Antibody edits against a DUF4911 domain

A tyrosine in a short loop, with an alanine on one side and a glutamate on the other, is the landmark of this site on a DUF4911 domain-containing protein from Desulfobacterales. Around it lie helices that offer both hydrophobic side chains and carboxylates. The binder is an antibody Fv. All structures and binding outcomes here come from computation, and none has been measured.

Target sequence: MSTRKSYYRINRNQICFVRFILEAYEGIALMRTINAKKGIIEIMTAPGCENDVDEILHSLSQSIKMIPINGEQYNDE

Starting Fv: VH: EVQLVESGGGLVQPGGSLRLSCAASGFTFSSRRMSWVRQAPGKGLEWVSLIKRNGGTYYADSVKGRFIISRDNSKNTLYLQMNSLRAEDTAVYYCAREKPPLRFDVWGQGTTVTVSS VL: DIQLTQSPSFLSASVGDRVTITCRASQGIYSFLAWYQQKPGKAPKLLIYGASTLQSGVPSRFSGSGSGTEFKLTISSLQPEDFATYYCQQGHSNLVYTFGQGTRLEIK

Folding the sequences together gives this model.
């Protein structure tokens, strides 16, 4: 039962919007901006909330460009 | 199976008060946002109020200051305290479970509130 | 608050017809739109969420499309059980939810 970390590249102009949507659902996920210029974000999903977060991300990906990326280099544990 | 069962509707005079209850079963109640949605006779759906998992509350302008949404997670129960009732509050009141993204996936059968002299 | 306007408000159609209902939002809501079906005396039933994602257990003849401010619900081949009132819904603006005024679909 550990926090899931996933990484995306998005348009940098949409970072605040994605954060607002994810964090509006109290306690299911947090977003960290890895690189604001390149639009690289980390999404930390609470244990047991993966399905809810995935539904949000799927819905977002239908209206904004969200590119999954390998973020192992950004994972600090 | 997931169930929502509303109760507490009835006939009340204008200016009166009424408390609705919604008993939830079949899911982890404390992990979900909950809403009240109403429908006046012959009219469309009108969202009334939402309560977050942490107790934060949101209201439609038409009920703000008169209605109080609350929850008791230990009893798996959602409440709507309706004060200063008006004829236009006459409706069927539905309890609804919210799921991401911004949808109401489970609804109760509704309880009827009639505000009349 | 974000207003949702459905068109048409009333529609008469025959079994087997392809039916399209439009929902327009007063502001952009990305893809955060849901569609509901309601039969007389019954609670609403969720059909579609996220503009185009079909809720589990909903027949595949229902589909949704759109983003931003214009959205459509399509029934590809109307069945007798589809005669109902349809509502669109959003909650994008600060968790203040709104519904469209409804579209009543009746048999021709």

HC and LC mark the antibody's heavy and light chains, and residues without either label belong to the target. Numbering runs sequentially along each chain and follows no antibody scheme.

In the starting model, the HC CDRs surround Tyr25 and Glu26 and reach across to the acidic pair Asp52 and Glu55. The LC covers Phe17, Ile21 and much of the stretch from Ser59 to Ile64. Each trial is compared with the baseline, the best design up to that point.

Trial 1. The HC R32Y variant's predicted affinity sinks far below the baseline. HC Arg32, in CDR-H1, forms a salt bridge with Asp52. Tyrosine can donate a hydrogen bond but has no positive charge to offer the carboxylate, and the variant cannot be placed reliably on the target. Since this is the only edit, the arginine evidently matters, probably through that ion pair.

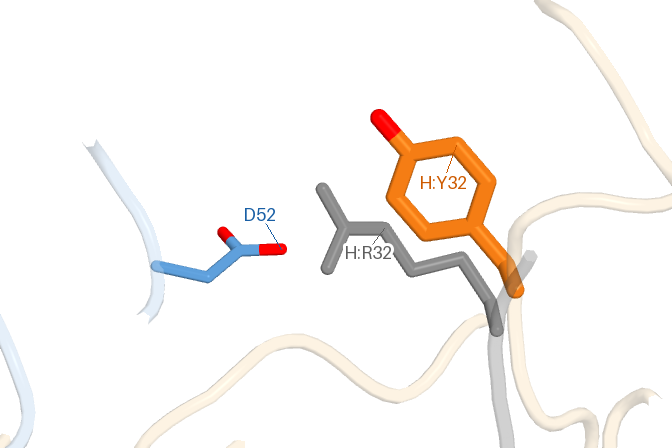
HC R32Y beside Asp52, with the old side chain in gray, the new one in orange and the target in blue. In every panel, a dashed line is a polar contact in that particular model; the text follows the consensus of the predictions, so the two can differ.

Trial 2. With HC R32K + LC Y30W, recognition of the target is expected to deteriorate sharply. Lysine keeps the charge facing Asp52 but lacks arginine's reach and its forked hydrogen-bonding head. In CDR-L1, tryptophan puts a larger ring where LC Tyr30 rests against Phe17, Ser63 and Ile64. No dependable binding mode emerges, and either edit could be responsible.

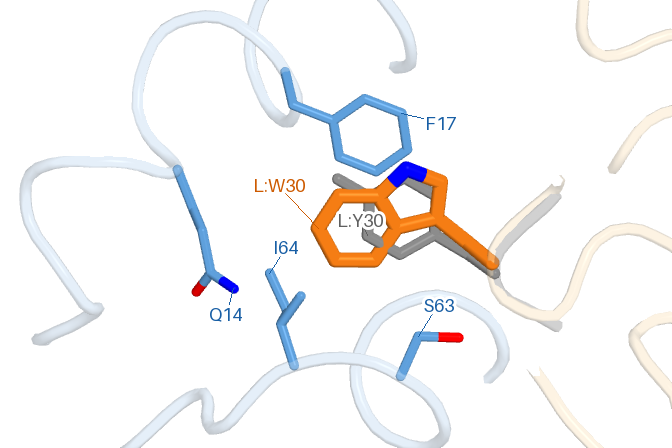
LC Y30W with Gln14, Phe17, Ser63 and Ile64.

Trial 3. Against the baseline, LC S31T + LC H92N roughly ties on predicted affinity. LC Thr31 keeps the serine's hydrogen bond to the Ser59 backbone, adds one to Ser59 itself, and lies against Gln62 and Ser63. In CDR-L3, LC Asn92 gives up the histidine's contact with Phe17, though LC Phe32 now reaches that ring. The gains and losses may cancel, or all may be minor. The baseline stands.

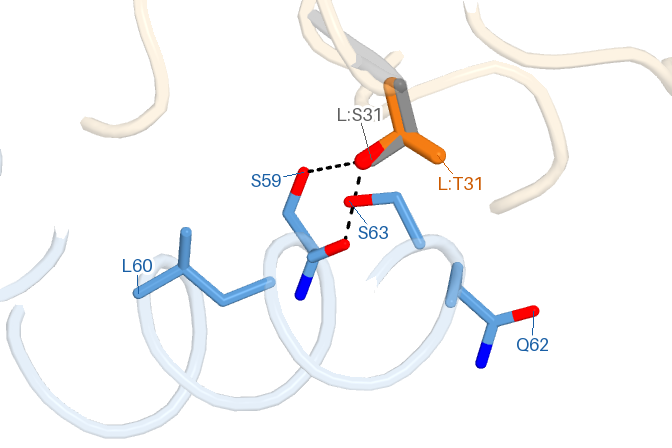
LC S31T with Ser59, Leu60, Gln62 and Ser63.

Trial 4. The binder with LC S31K + LC F32Y + LC G50E is computed to be a much weaker hit than the baseline. Lysine replaces the small hydroxyl side chain at Ser59, and tyrosine brings a polar tip to the spot where LC Phe32 meets Ile21, Ser59 and Leu60. Glutamate adds bulk and charge where LC Gly50, in CDR-L2, only grazes Ser59 and Gln62. Crowding along this helix is plausible, but the model is too uncertain to show it.

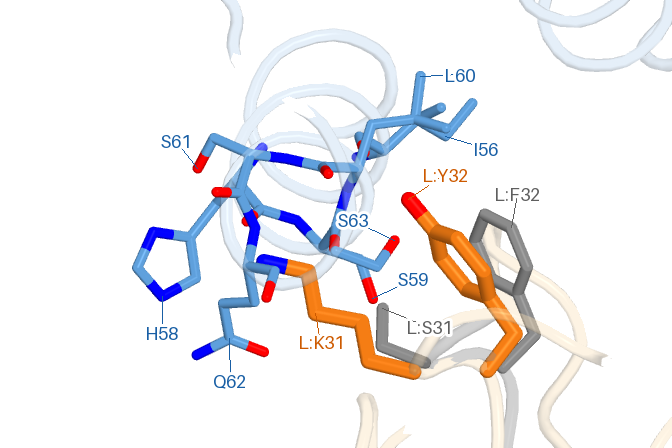
LC F32Y and LC S31K, overlaid on the baseline pose, near Ile56, Ser59, Leu60, Gln62 and Ser63.

Trial 5. If HC R103G + LC Y49V is applied, predicted binding goes down steeply. Both original residues hold Glu55: HC Arg103 forms a salt bridge from CDR-H3, while the framework residue LC Tyr49 leans on the glutamate and hydrogen-bonds to it. Neither glycine nor valine has a side chain able to pair with a carboxylate. Leaving Glu55 without these partners is the likely reason that the complex becomes ill-defined.

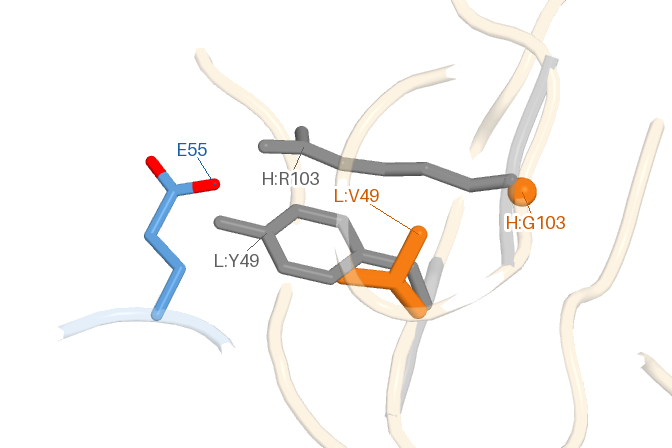
LC Y49V and HC R103G around Glu55.

Trial 6. The affinity of HC N54Y + HC P100K + HC R103H is predicted to fall well below the baseline. HC Asn54, in CDR-H2, only brushes Glu26, but HC Pro100 nestles against Tyr25, Asp52 and Ile56. Lysine trades that compact ring for a flexible, charged chain, and histidine is a short, mostly neutral substitute for the arginine at Glu55. The CDR-H3 edits are the natural suspects, although without a trustworthy structure we cannot divide the blame.

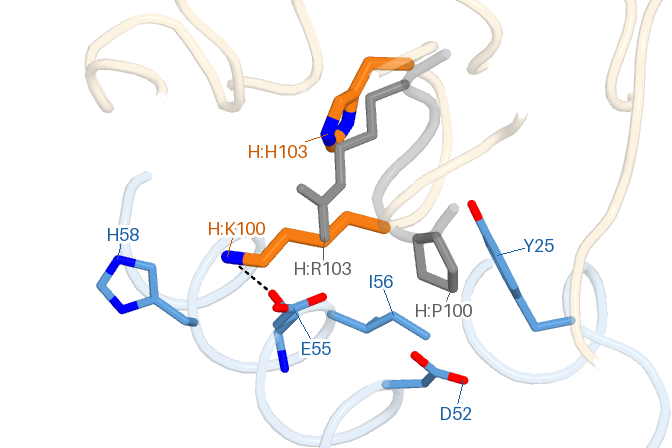
HC P100K and HC R103H with Tyr25, Asp52, Glu55, Ile56 and His58.

Trial 7. Should HC N54V + HC R103N + LC Y30R be made, modelled recognition deteriorates, clearly but less severely than in trial 6. Valine removes a polar group near Glu26, asparagine cannot form the salt bridge to Glu55, and arginine puts a charge where an aromatic ring covered Phe17 and Ile64. The variant's placement is unresolved, so contacts do not explain the smaller loss.

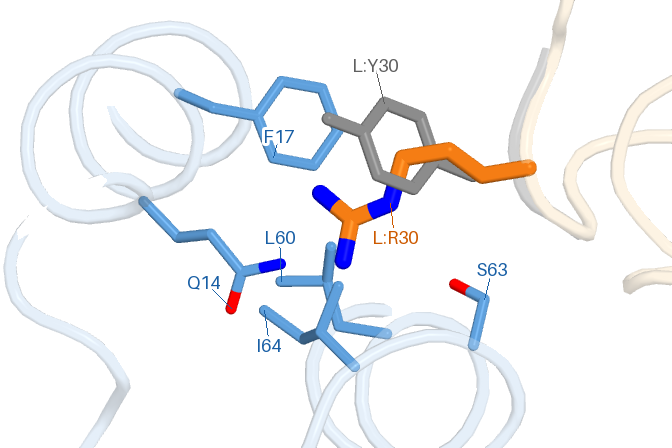
LC Y30R, superimposed on the baseline pose, with Gln14, Phe17, Leu60, Ser63 and Ile64.

Trial 8. Set against the baseline, HC P100L loses heavily on computed affinity. Leucine might seem a fair partner for Tyr25 and Ile56, yet this edit alone leaves no convincing docked arrangement. Hydrophobicity is therefore not enough. Proline probably supplies both a close fit and a backbone restraint that shapes CDR-H3, and the lysine of trial 6 would forfeit these too.

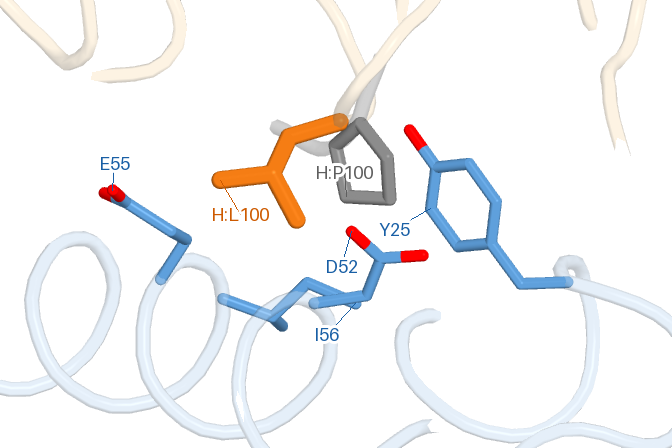
HC P100L, set onto the baseline pose, among Tyr25, Asp52, Glu55 and Ile56.

Trial 9. The binder with LC S93E + LC L95F is predicted to be a stronger hit than the baseline. Neither original CDR-L3 residue has a lasting contact with the target, and LC Glu93 gains none. LC Phe95, however, reaches Ala24 and Tyr25, while HC Pro101 picks up Ile56. A broad ring covering nonpolar surface that leucine missed is the likelier explanation, though the edits are not tested separately. Both enter the baseline.

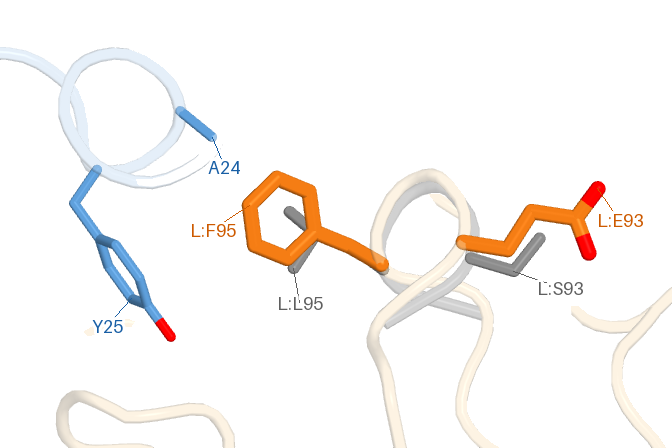
LC L95F and LC S93E, with Ala24 and Tyr25.

Trial 10. Apply LC Y30F + LC F32P, and binding is expected to go down a long way. The first edit removes only a hydroxyl from the ring beside Phe17, Ser63 and Ile64. The second removes the ring that, in this baseline, spans Phe17, Ile21, Ser59 and Leu60, and it also constrains the CDR-L1 backbone. No reliable complex results. The proline is the more drastic change, but we cannot assume that the hydroxyl is dispensable.

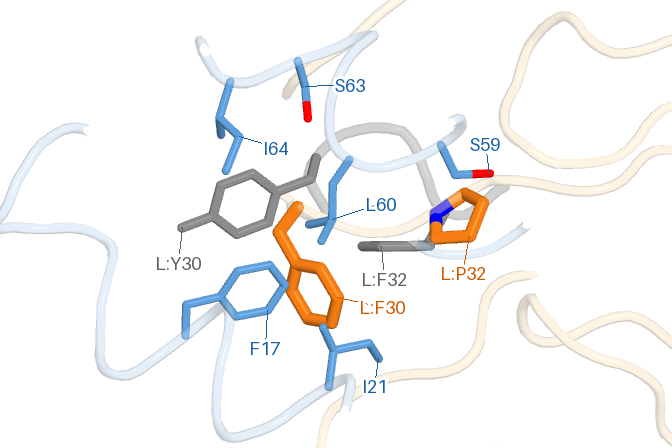
LC Y30F and LC F32P, overlaid on the baseline pose, with Phe17, Ile21, Ser59, Leu60, Ser63 and Ile64.

Trial 11. For HC R53T + HC P100L + HC R103Y, modelled affinity drops far beneath the baseline. Threonine shortens HC Arg53, which lies along Glu26 and makes backbone hydrogen bonds with it, and tyrosine removes the charge paired with Glu55. The binding mode is again uncertain. HC P100L is very costly by itself in trial 8, so we learn little about its companions.

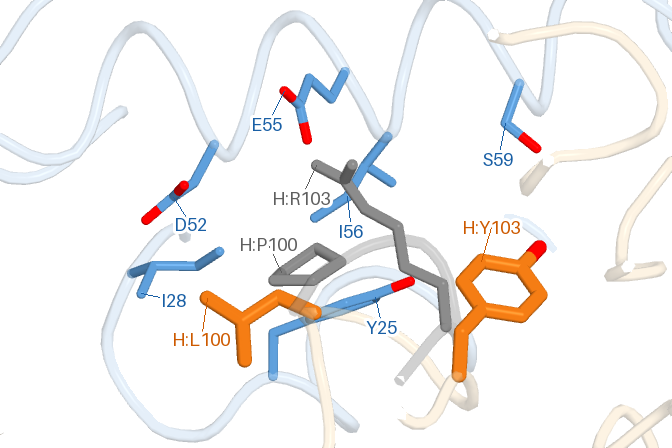
HC P100L and HC R103Y with Tyr25, Ile28, Asp52, Glu55, Ile56 and Ser59.

Trial 12. With HC P101V, recognition is predicted to worsen greatly. HC Pro101 sits against the helix at Glu55, Ile56 and Ser59. Valine is similar in size and also nonpolar, yet the variant finds no well-defined position. As with the neighbouring proline, the ring's shape and its hold on the backbone seem to be what count.

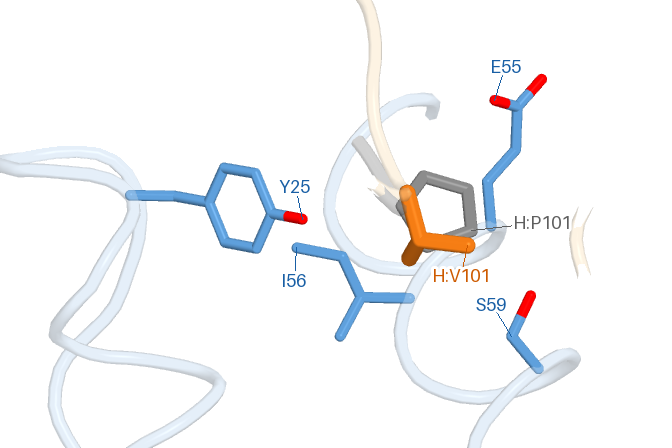
HC P101V with Tyr25, Glu55, Ile56 and Ser59.

Trial 13. HC R32G + LC F32V loses to the baseline on predicted affinity by a wide margin. Glycine abolishes the salt bridge to Asp52, and valine is probably too short to cover Phe17, Ile21 and Leu60 as the phenylalanine does. The model cannot settle on a complex. The result agrees with the other substitutions at both positions without separating their costs.

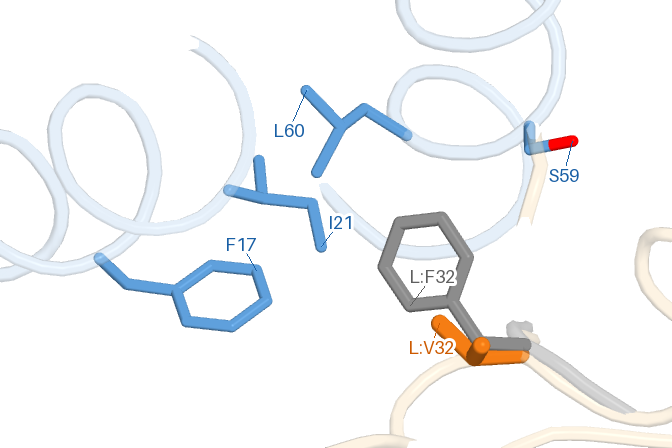
LC F32V, superimposed on the baseline pose, with Phe17, Ile21, Ser59 and Leu60.

Trial 14. The binder with HC S31T is computed to be a hit comparable to the baseline. Neither serine nor threonine engages the target persistently from this CDR-H1 position, so the extra methyl group has little to gain or disturb. HC Pro101 loses its contact with Ile56 at no evident cost. The edit is not kept.

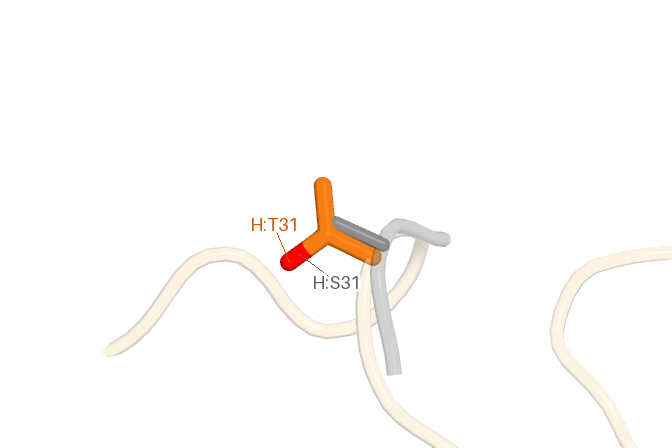
HC S31T, with no target residue close enough to be drawn.

Trial 15. If HC K52T is applied, predicted binding stays about flat. In the baseline, HC Lys52 of CDR-H2 hydrogen-bonds to the Ala24 backbone and lies against Glu26. Threonine stays against Glu26 and hydrogen-bonds to it instead, and HC Asn54 joins in through both backbone and side chain. Meanwhile Glu26 loses its salt bridge with HC Arg33 and a hydrogen bond from the HC Arg53 backbone. One polar network seems to replace another of similar worth, and the baseline is unchanged.

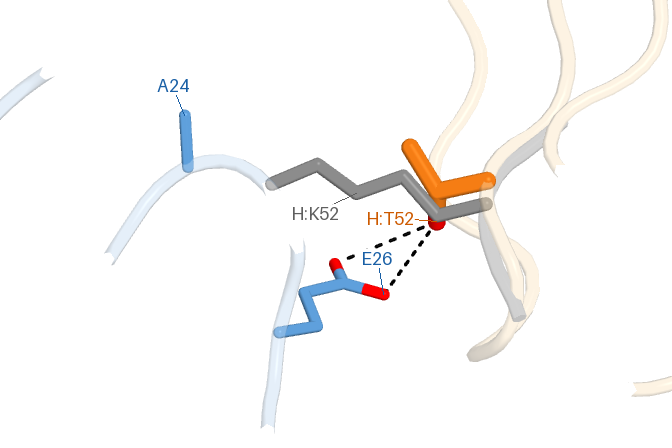
HC K52T with Ala24 and Glu26.

Trial 16. The predicted affinity of HC K52T + HC R53I + HC G56R rises above the baseline. HC Thr52 and HC Asn54 hydrogen-bond to Glu26 as in trial 15. HC Ile53 rests against that glutamate without the arginine's hydrogen bonds, and HC Arg56 just skims it, where glycine made no lasting contact. HC Arg33 lets go of both the Ala24 backbone and Glu26. Because HC K52T alone is neutral, the gain appears to need at least one of the other edits, perhaps through better nonpolar fit or a relocated positive charge. All three pass into the baseline.

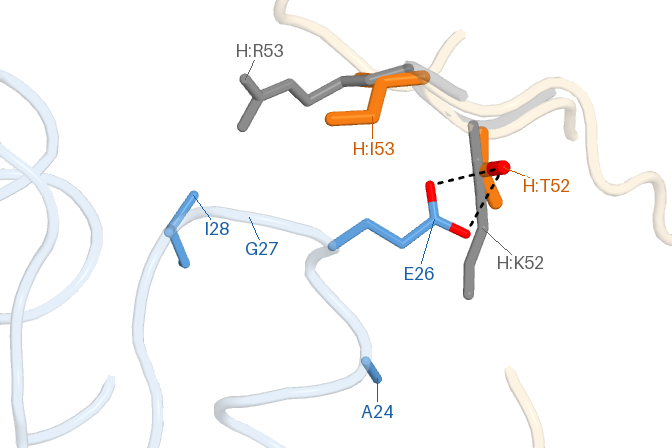
HC R53I and HC K52T with Ala24, Glu26, Gly27 and Ile28.

Trial 17. Should HC R33N be made, recognition of the target is expected to improve. In this baseline, HC Arg33 of CDR-H1 has lost its polar partners on the target and merely leans on Tyr25. Asparagine hardly reaches that ring, so added contact does not explain the gain. Removing a bulky, unpaired charge may relieve crowding or lower the cost of shedding water. The edit joins the baseline, though it might behave differently while the salt bridge to Glu26 is still in place.

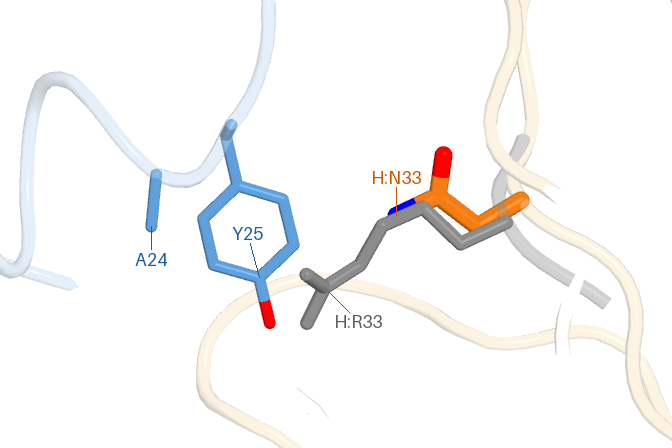
HC R33N beside Ala24 and Tyr25.

Trial 18. Against the baseline, HC R103K + LC S31T + LC T53S loses substantially on computed affinity. HC Lys103 keeps the positive charge but fails to hold Glu55. LC Thr31 gains hydrogen bonds to Ser63, where the serine now only skirts the helix, and the slight contact of LC Thr53 with His58 gives way to one between LC Ser53 and Gln62. Further off, HC Thr52 and HC Ile53 slip from Glu26, the latter onto Gly27. LC S31T is tolerated in the pair of trial 3, so the lost salt bridge is the leading suspect, although it is not isolated.

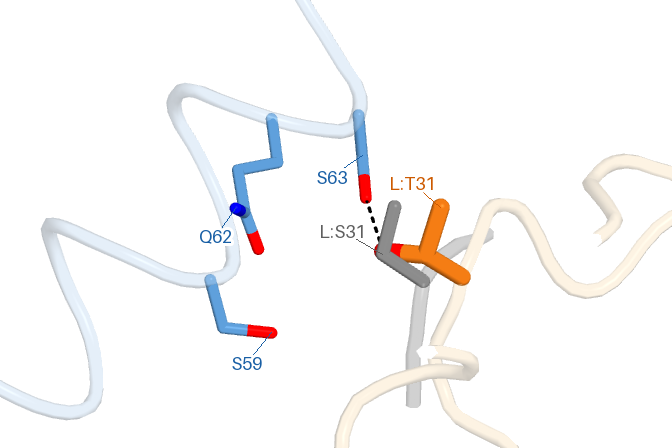
LC S31T with Ser59, Gln62 and Ser63.

The best design overall is that of trial 17, carrying HC R33N + HC K52T + HC R53I + HC G56R + LC S93E + LC L95F. It is predicted to bind far better than the starting Fv, and its modelled interface is of moderate confidence.

Final Fv: VH: EVQLVESGGGLVQPGGSLRLSCAASGFTFSSRNMSWVRQAPGKGLEWVSLITINGRTYYADSVKGRFIISRDNSKNTLYLQMNSLRAEDTAVYYCAREKPPLRFDVWGQGTTVTVSS VL: DIQLTQSPSFLSASVGDRVTITCRASQGIYSFLAWYQQKPGKAPKLLIYGASTLQSGVPSRFSGSGSGTEFKLTISSLQPEDFATYYCQQGHENFVYTFGQGTRLEIK

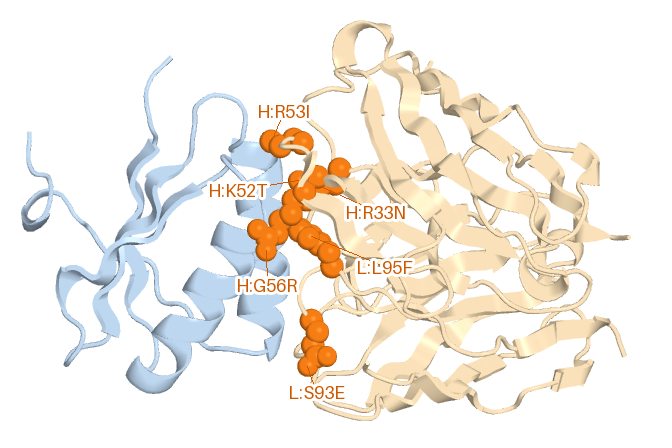
The whole final complex, with the target in pale blue, the binder in pale orange and the side chains that differ from the start as orange spheres.

What does this target want from a binder? The predictions favor enclosing Tyr25. HC Glu98 and the backbone of HC Leu102 hydrogen-bond to it, while HC Pro100, the HC Leu102 side chain and LC Phe95 supply nonpolar cover. They favor proline at both HC 100 and HC 101, where even hydrophobic replacements are costly.

At the acidic helix, the models prefer arginines: HC Arg32 for Asp52, and HC Arg103, supported by LC Tyr49, for Glu55. Every variant that replaces either arginine fares worse, including those with lysine, though only HC R32Y is tested alone. Glu26 seems more accommodating, accepting neutral hydrogen-bond donors at HC Thr52 and HC Asn54, with HC Ile53 alongside and HC Arg56 nearby. In that setting, asparagine is preferred to arginine at HC 33.

Over Phe17, Ile21, Leu60 and Ile64, the predictions favor keeping the aromatic rings of LC Tyr30 and LC Phe32, though that evidence comes entirely from combined edits. They argue against disturbing these rings, the CDR-H3 prolines or the arginines facing Asp52 and Glu55, and they leave the most room for improvement around the loop from Ala24 to Glu26.